Fitting a nanobody to a charged helical site

This site poses a chemical problem common on helical surfaces: greasy side chains that favor burial lie among lysines and glutamates that are costly to strip of water. The target is the protein with UniProt accession O67189, and the binder is a nanobody. All structures and binding changes here are computed, with nothing measured in the lab.

Target sequence: METTIFQFQKTFFTKPPKERVFVLHGEEQYLIRTFLSKLKEKYGENYTVLWGDEISEEEFYTALSETSIFGGSKEKAVVIYNFGDFLKKLGRKKKEKERLIKVLRNVKSNYVFIVYDAKLQKQELSSEPLKSVASFGGIVVANRLSKERIKQLVLKKFKEKGINVENDALEYLLQLTGYNLMELKLEVEKLIDYASEKKILTLDEVKRVAFSVSENVNVFEFVDLLLLKDYEKALKVLDSLISFGIHPLQIMKILSSYALKLYTLKRLEEKGEDLNKAMESVGIKNNFLKMKFKSYLKANSKEDLKNLILSLQRIDAFSKLYFQDTVQLLRDFLTSRLEREVVKNTSHGG

Starting binder: QLQLVETGGGLVKPGGSLRLSCVVSGFTFSDYEMAWVRQAPGKELEWVSDISSSGDYTYYEDSVKGRFTISTDNAKNTLYLQMSSLKPEDTAVYYCARDEGWESLYFDHWGQGTQVTVSS

The predicted pose of the binder on its target:
């Protein structure tokens, strides 16, 4: 079957379909995250996440067929990220792809959700194994919400908090974020905190706070790029932060906090702790942040994180002990990493 | 037992009027936001209108503004959609839904739907 996420969430939680395997994709990733959050609430301990780039073929097939021991029900919800990477691990063998399709077709006890982080093109959906999944399972698309619906959601949130937002202030906020729900939720929460006492938001106030908040969002963008090892883009964002007057100690605080949380998560994984519980133990409860931290864990070894922490401690010590510019020390760190990347690329012939 | 039951659909000529009703049971109606959502033949579900739990704030999709009015009667646990100046493009199945709002962007309960047909 083919359907929208909006229709699917309506039907799945009231009268579950006969199909057992679903592909989730689309431009409105927030709606996919909402569906998965509700799925986790429903299934609790019977909710299982698989990372296609990390799991073995045998573990993957076992997870698809394994029944639950919790709550008297034997069904689980199995959520698969990075399915494309799993397909690459199967390689060029037609026999292995045919086995995968057979296993997916024969899922009887569990629900399986193959989650994509973008909208799939028609060509991708017409290729195996997704073509077969469209036949015996379902394809669920998360289309973008209308601008009017997004505007209404933002208005409702301000009204819920008793905050009166001027029309031009609201339109500015929507345009600044490009109607992006993830960015809007961050901006709205900061504006609510700002306006908690006065209960009014004007255009000038949104411009001032969103500018300051954009600086904080840029700090998280900087941290994201650094942890994903995109040092060229990280340098550009760092320069932007400094030009906006962002305090270097705030940059160091956020980066150090993330690095320490990631190192702790690596240690907890080594001890066999469930990753989702481990993330909650270090204060990561938001599904968006959980997905970002999973990406950071994949991009960085335990040794990478240890070396990052040591480098950040040295930058902090040099700033205090030798009165060196923290920003320049951060630039030097990133430039050194970028220069190693460039040398590798030119040595291999591009 | 939580139920939402839509009534009031039917056949109407262009420019005509209809009033849809949604009777709710199994929860405290005044504690929740409510919405009307429609699905035209072969089309996706489309949000039409919302009302806050207090009834003080109403929201409309642009194509229905000025023609449709959402309201509640808390004593009867009933949600209404007054439709006027109906157009052929308003032809759809109309659902009432309970809205969880900002935190989840999720409608957790739906009615069976009522058909509205606007044709000559």
């Amino acid at each position: 079957m083919e359907t929208t996420i909006f229709q699917f969430q309506k039907t799945f939680f009231t009268k579950p379909p006969k199909e057992r395997v679903f592909v989730l994709h689309g431009e409105e990733q927030y709606l996919i995250r909402t569906f998965l959050s509700k799925l986790k609430e429903k299934y609790g301990e019977n909710y299982t996440v698989l990372w296609g780039d990390e799991i073995s073929e045998e573990e993957f097939y076992t997870a698809l067929s394994e029944t639950s021991i919790f709550g008297g029900s034997k069904e689980k919800a199995v959520v698969i990220y990075n399915f494309g990477d799993f397909l690459k691990k199967l390689g060029r063998k037609k026999k292995e792809k045919e086995r995968l399709i057979k296993v997916l077709r024969n899922v009887k006890s569990n629900y399986v959700f193959i989650v994509y982080d973008a909208k799939l093109q028609k060509q991708e959906l017409s290729s195996e194994p997704l073509k077969s999944v469209a036949s015996f399972g379902g394809i669920v698309v998360a289309n973008r919400l209308s601008k009017e619906r997004i505007k209404q959601l933002v208005l409702k949130k301000f009204k819920e908090k008793g905050i009166n937002v001027e029309n031009d202030a609201l339109e500015y906020l929507l345009q600044l974020t490009g109607y992006n729900l993830m960015e809007l939720k961050l901006e709205v929460e900061k504006l609510i905190d700002y306006a908690s006492e006065k209960k009014i938001l004007t255009l000038d106030e949104v411009k001032r706070v969103a500018f300051s908040v954009s600086e904080n969002v840029n700090v998280f963008e900087f941290v994201d790029l650094l942890l994903l090892k995109d040092y060229e883009k990280a340098l550009k964002v760092l320069d932007s932060l400094i030009s906006f007057g962002i305090h270097p100690l705030q940059i160091m605080k956020i980066l150090s906090s993330y690095a320490l949380k990631l190192y702790t998560l690596k240690r907890l994984e080594e001890k066999g702790e469930d990753l989702n519980k481990a993330m909650e133990s270090v204060g990561i409860k938001n599904n968006f942040l959980k997905m970002k931290f999973k990406s950071y864990l994949k991009a960085n070894s335990k040794e990478d994180l240890k070396n990052l922490i040591l480098s950040l401690q040295r930058i902090d010590a040099f700033s205090k002990l030798y009165f060196q510019d923290t920003v320049q020390l951060l630039r030097d760190f990133l430039t050194s990493r970028l220069e190693r990347e460039v040398v590798k690329n030119t040595s291999h012939g591009g | 037992q939580l139920q939402l039951v839509e009534t009031g659909g039917g056949l109407v000529k262009p420019g005509g009027s209809l009033r849809l009703s949604c009777v709710v049971s199994g929860f405290t109606f005044s504690d929740y936001e409510m919405a009307w959502v429609r699905q035209a033949p072969g089309k996706e579900l489309e949000w039409v209108s919302d009302i806050s739990s207090s009834g003080d704030y109403t929201y409309y999709e642009d194509s229905v503004k000025g023609r449709f009015t959402i309201s509640t009667d808390n004593a009867k646990n009933t949600l209404y959609l007054q439709m006027s100046s109906l157009k052929p493009e308003d032809t759809a199945v109309y659902y009432c839904a309970r809205d969880e709002g900002w935190e989840s962007l999720y409608f957790d309960h739906w009615g069976q739907g009522t058909q509205v047909t606007v044709s000559s």

Numbering runs sequentially along each chain and follows no antibody scheme. Every edit is made to the running best, initially the starting binder.

Round 1. E33Y in CDR1 and F107D in CDR3 make the binder's predicted binding worse. Y33 still rests against target K156 but cannot form the glutamate's salt bridge. D107 gives up the phenylalanine's packing on target F6 and only grazes Q9, and the pose shifts. Either loss could be responsible, and neither edit is kept.

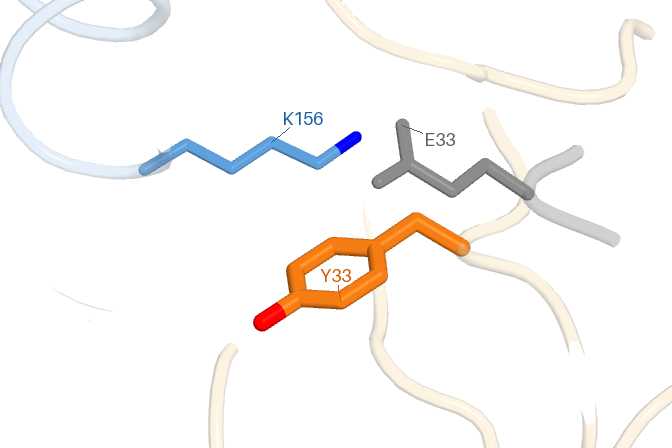
E33Y beside target K156, with the old side chain gray, the new one orange and the target blue. Only one of the repeated predictions is pictured each time, with dashes for its possible hydrogen bonds; only those that persist from model to model count as bonds in the text.

Round 2. With W102Q and S104Y in CDR3, the binder is expected to bind far less avidly. W102 lies against target L153, V154, K157, K185 and V188, while the S104 backbone hydrogen-bonds to target T34. The variant has no reliable placement, so its contacts cannot be read. Losing the broad indole ring is a plausible cause, though the added tyrosine may also matter. Both edits are dropped.

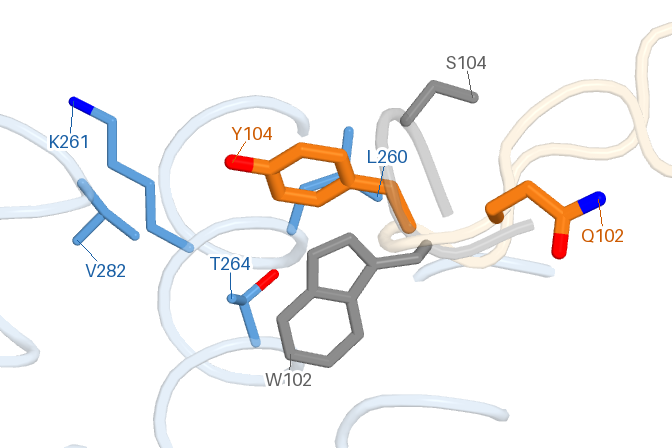
W102Q and S104Y, with the old binder laid onto the new pose near target L260, K261, T264 and V282.

Round 3. The variant with Y106P and H109Y in CDR3 is predicted to perform better than the running best. Y106 spreads over target Q9, F13, T34 and K38; the compact proline sits against F6 and Q9, and its backbone hydrogen-bonds to target R149. Binder position 109 makes no lasting contact either way. Proline may favor a useful loop shape, but the edits are not tested apart. Both carry forward.

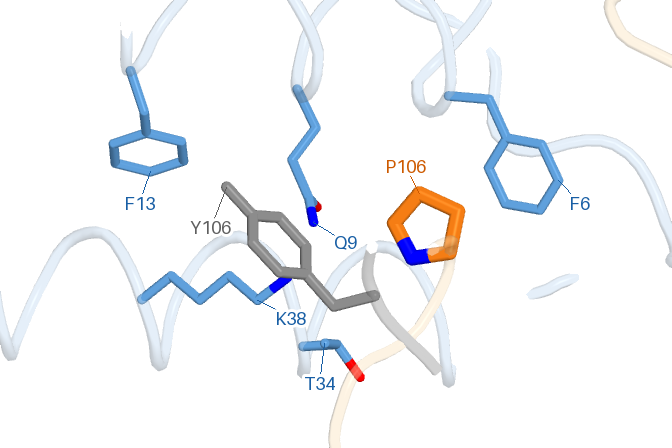
Y106P among target F6, Q9, F13, T34 and K38.

Round 4. For G101F with L105I, both in CDR3, computed affinity stays about level. Glycine only brushes the target, whereas F101 packs against its Y30, L145, L153 and L181. Binder position 105 meanwhile leaves target Y30, L31 and L153 for Q9, F13, T34 and K38, and the pose shifts. One hydrophobic group appears to replace another on the same patch, perhaps an even trade. The running best stands.

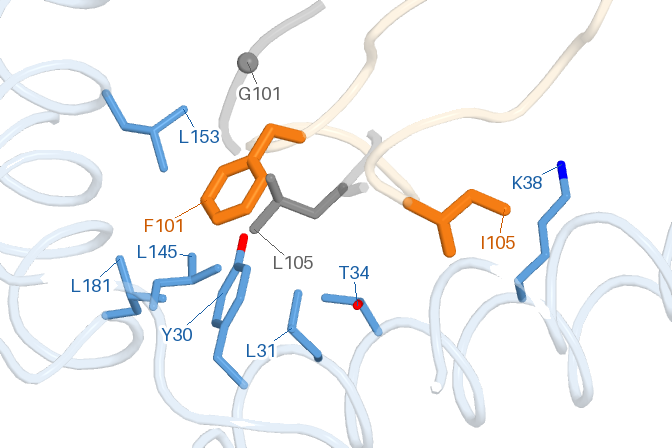
G101F and L105I with target Y30, L31, T34, K38, L145, L153 and L181.

Round 5. Following S53R in CDR2 and L105T, modelled binding is sharply reduced. S53 has no stable partner, but L105 covers target Y30, L31 and L153. No trustworthy pose emerges for the variant. A small, polar threonine may leave that patch uncovered, with nothing else to fill it. The pair is discarded.

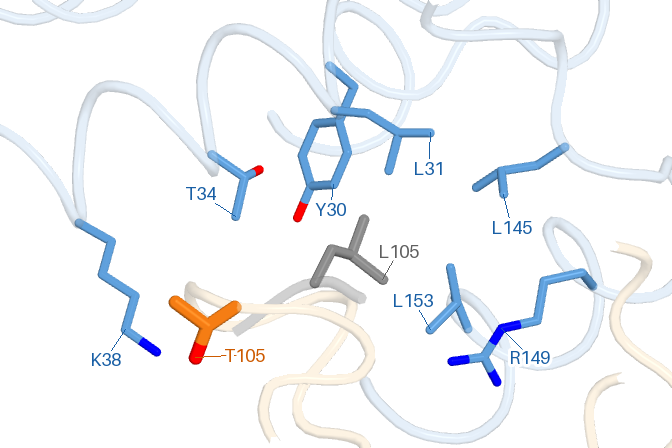
L105T with nearby target residues, including Y30, L31 and L153.

Round 6. Given S53R and S104G, expected binding is greatly diminished. The binder again has no dependable placement. The old contacts do not explain this, since S53 is free and S104 only skims target K38. The running best is unchanged.

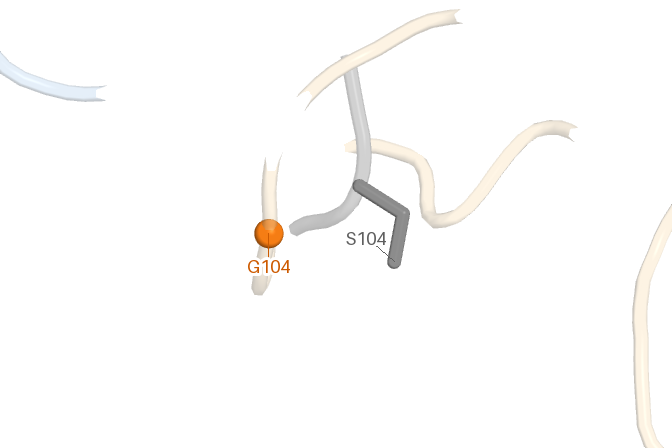
S104G, with no target residue close enough to draw.

Round 7. E61A in the framework, with G101F and S104G, leaves predicted binding about the same. A61 loses a hydrogen bond to target S146, and G104 hardly reaches target T34. In a shifted pose, F101 again settles against target Y30, L145, L153 and L181. Gains and losses may cancel, and these edits are not adopted.

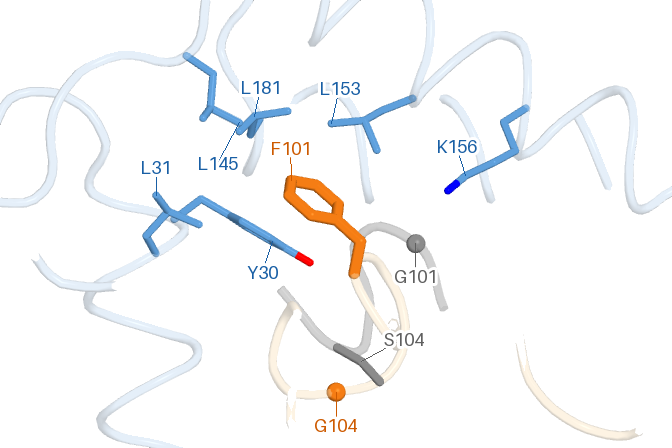
G101F and S104G with target Y30, L31, L145, L153, K156 and L181.

Round 8. With S53R, G101F and L105T, the binder is predicted to bind more avidly. R53 forms a salt bridge with target E160. F101 covers target Y30, L31, L145, L153 and L181, and its backbone hydrogen-bonds to Y30. T105 leaves the leucine's old place to lie against target T34 and K38, hydrogen-bonding to the T34 backbone. Only G101F separates this variant from round 5, so it accounts for the rescue, although it brings no net gain in the combinations of rounds 4 and 7. The ring probably takes over the greasy patch and frees position 105 for a polar role. All three edits carry forward.

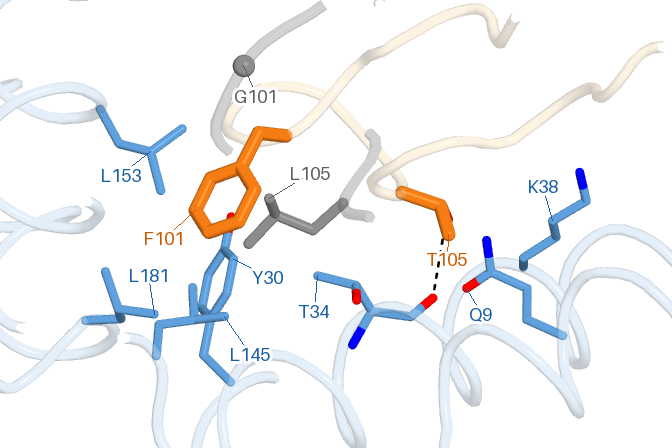
G101F and L105T with target Q9, Y30, T34, K38, L145, L153 and L181.

Round 9. The variant with E100D, F101L and S104G performs worse in the predictions than the running best. L101 keeps target Y30, L153 and L181 but loses L31 and L145, suggesting that leucine is too small to span the patch. Binder positions 100 and 104 have little or no contact before or after, though they could influence the CDR3 loop's shape. None is kept.

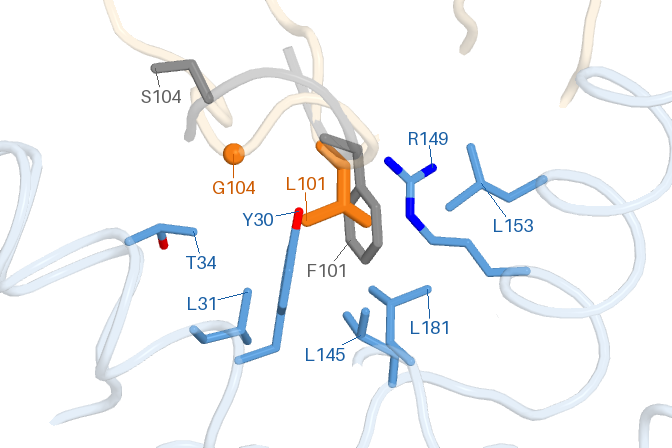
F101L and S104G with target residues including Y30, L31, L145, L153 and L181.

Round 10. For the E33Q, E100D and S104G variant, predicted affinity falls. Q33 removes a like-charge pairing with target E160, but trades the salt bridge to target K156 for a hydrogen bond. Contacts at the other two positions are unchanged. Together with round 1, this suggests that the bridge is worth the nearby repulsion. The edits are set aside.

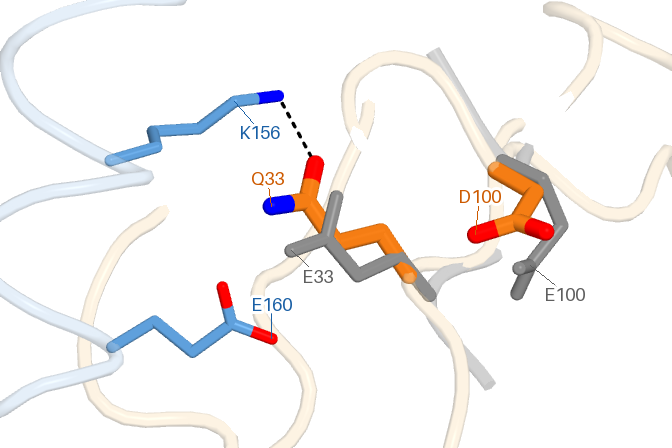
E33Q and E100D, with target K156 and E160.

Round 11. Following E61A, E100D and S104G, computed binding is essentially unaltered. Binder positions 61 and 100 hold no steady contact in either form, and 104 still just grazes target T34. The running best stays. Because E100D and S104G are tolerated here, F101L and E33Q become the likelier causes of the previous two declines.

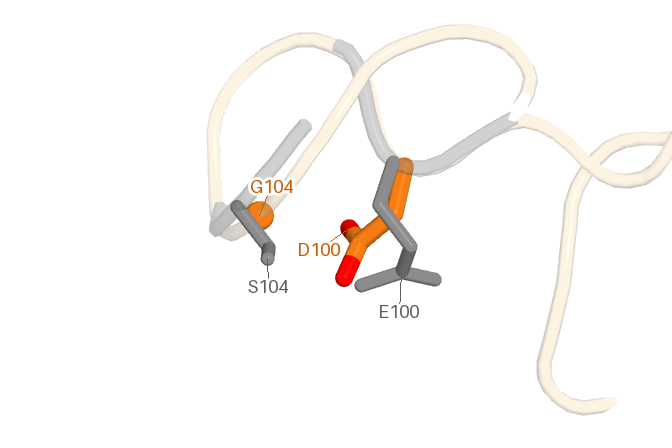
S104G and E100D, with no target residue near enough to show.

Round 12. Given S52T in CDR2, E61A and S104G, expected binding is improved. S52 scarcely meets target E160, whereas threonine, with its extra methyl group, packs against both K156 and E160. Binder R53 also gains packing on E160. The other two edits add no contacts and appear in the level result of round 11, so S52T is the likeliest contributor. All three carry forward.

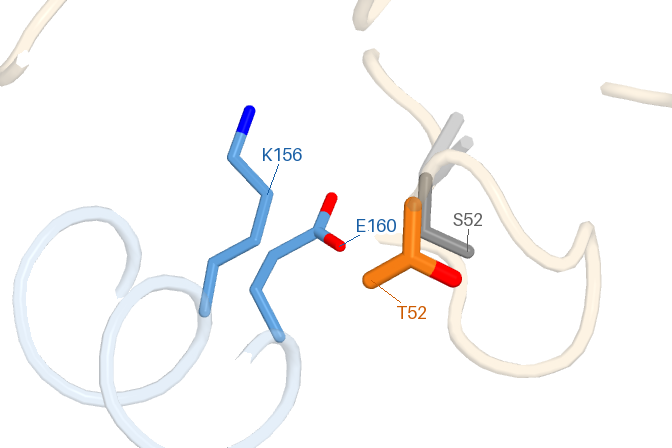
S52T beside target K156 and E160.

Round 13. W102V alone makes predicted binding far worse. Tryptophan lies against target L153, V154, K157, L181 and K185 and hydrogen-bonds to the L153 backbone. Valine instead touches target K157, V188 and E189 as the pose shifts. It is hydrophobic too, so the loss probably reflects the indole's size, shape and hydrogen-bond donor. W102 stays.

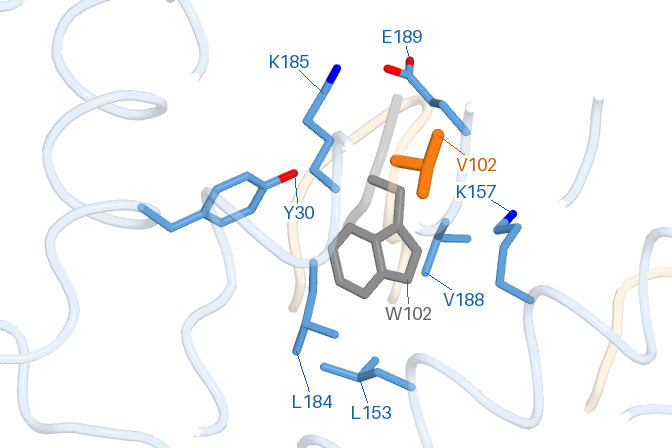
W102V among target Y30, L153, K157, L184, K185, V188 and E189.

Round 14. With D31S, D56E and E100T, one in each CDR, the binder is expected to bind much as before. None of these positions engages the target steadily with either side chain, which fits the level result. The edits are not kept.

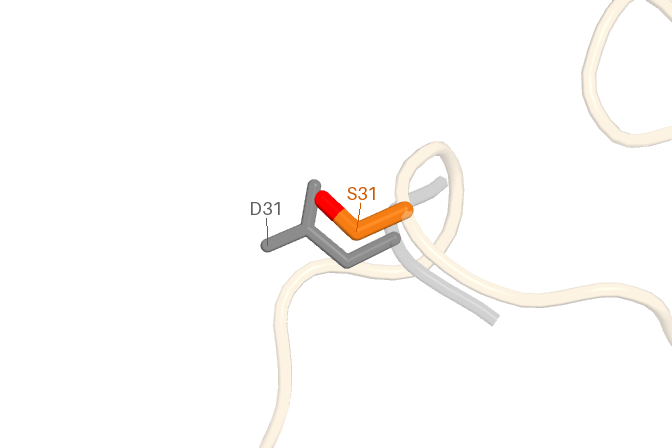
D31S, with no target residue within drawing range.

The overall best is the design from round 12, carrying S52T, S53R, E61A, G101F, S104G, L105T, Y106P and H109Y. It is predicted to bind far better than the start, with a confidently modelled interface.

Final binder: QLQLVETGGGLVKPGGSLRLSCVVSGFTFSDYEMAWVRQAPGKELEWVSDITRSGDYTYYADSVKGRFTISTDNAKNTLYLQMSSLKPEDTAVYYCARDEFWEGTPFDYWGQGTQVTVSS

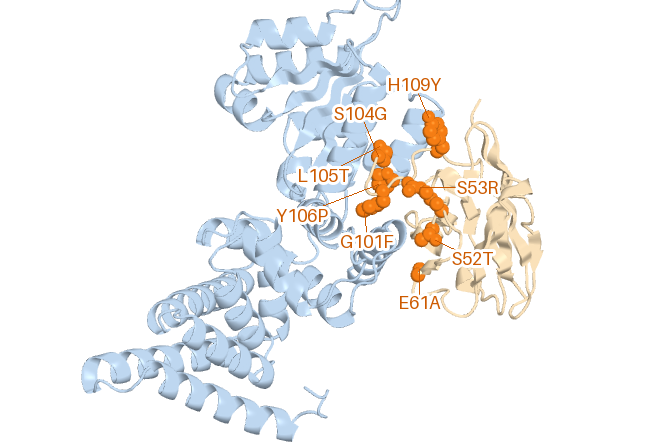
The final complex, with the target pale blue, the binder pale orange and side chains that differ from the start as orange spheres.

The predictions favor two large aromatics in CDR3: F101 across the target's Y30, L31, L145, L153 and L181, and W102 against its L153, V154, K157 and K185. With F101 present, a small polar T105 suits target T34 and K38. Binder P106, F107 and framework L45 cover target F6.

Around this core, the favored design offers acids to the target's basic residues: E33, D50 and D99 meet target K156, D50 also meets R149, and E103 meets K157. Of these acids, only E33 is probed by edits. Binder T52 and R53 add packing at target E160, while binder positions 31, 56, 61 and 100 appear tolerant.

The predictions argue against shrinking either core aromatic or making position 105 polar without F101 to cover the patch. Less directly, they also disfavor neutralizing E33 or replacing F107 with an acid.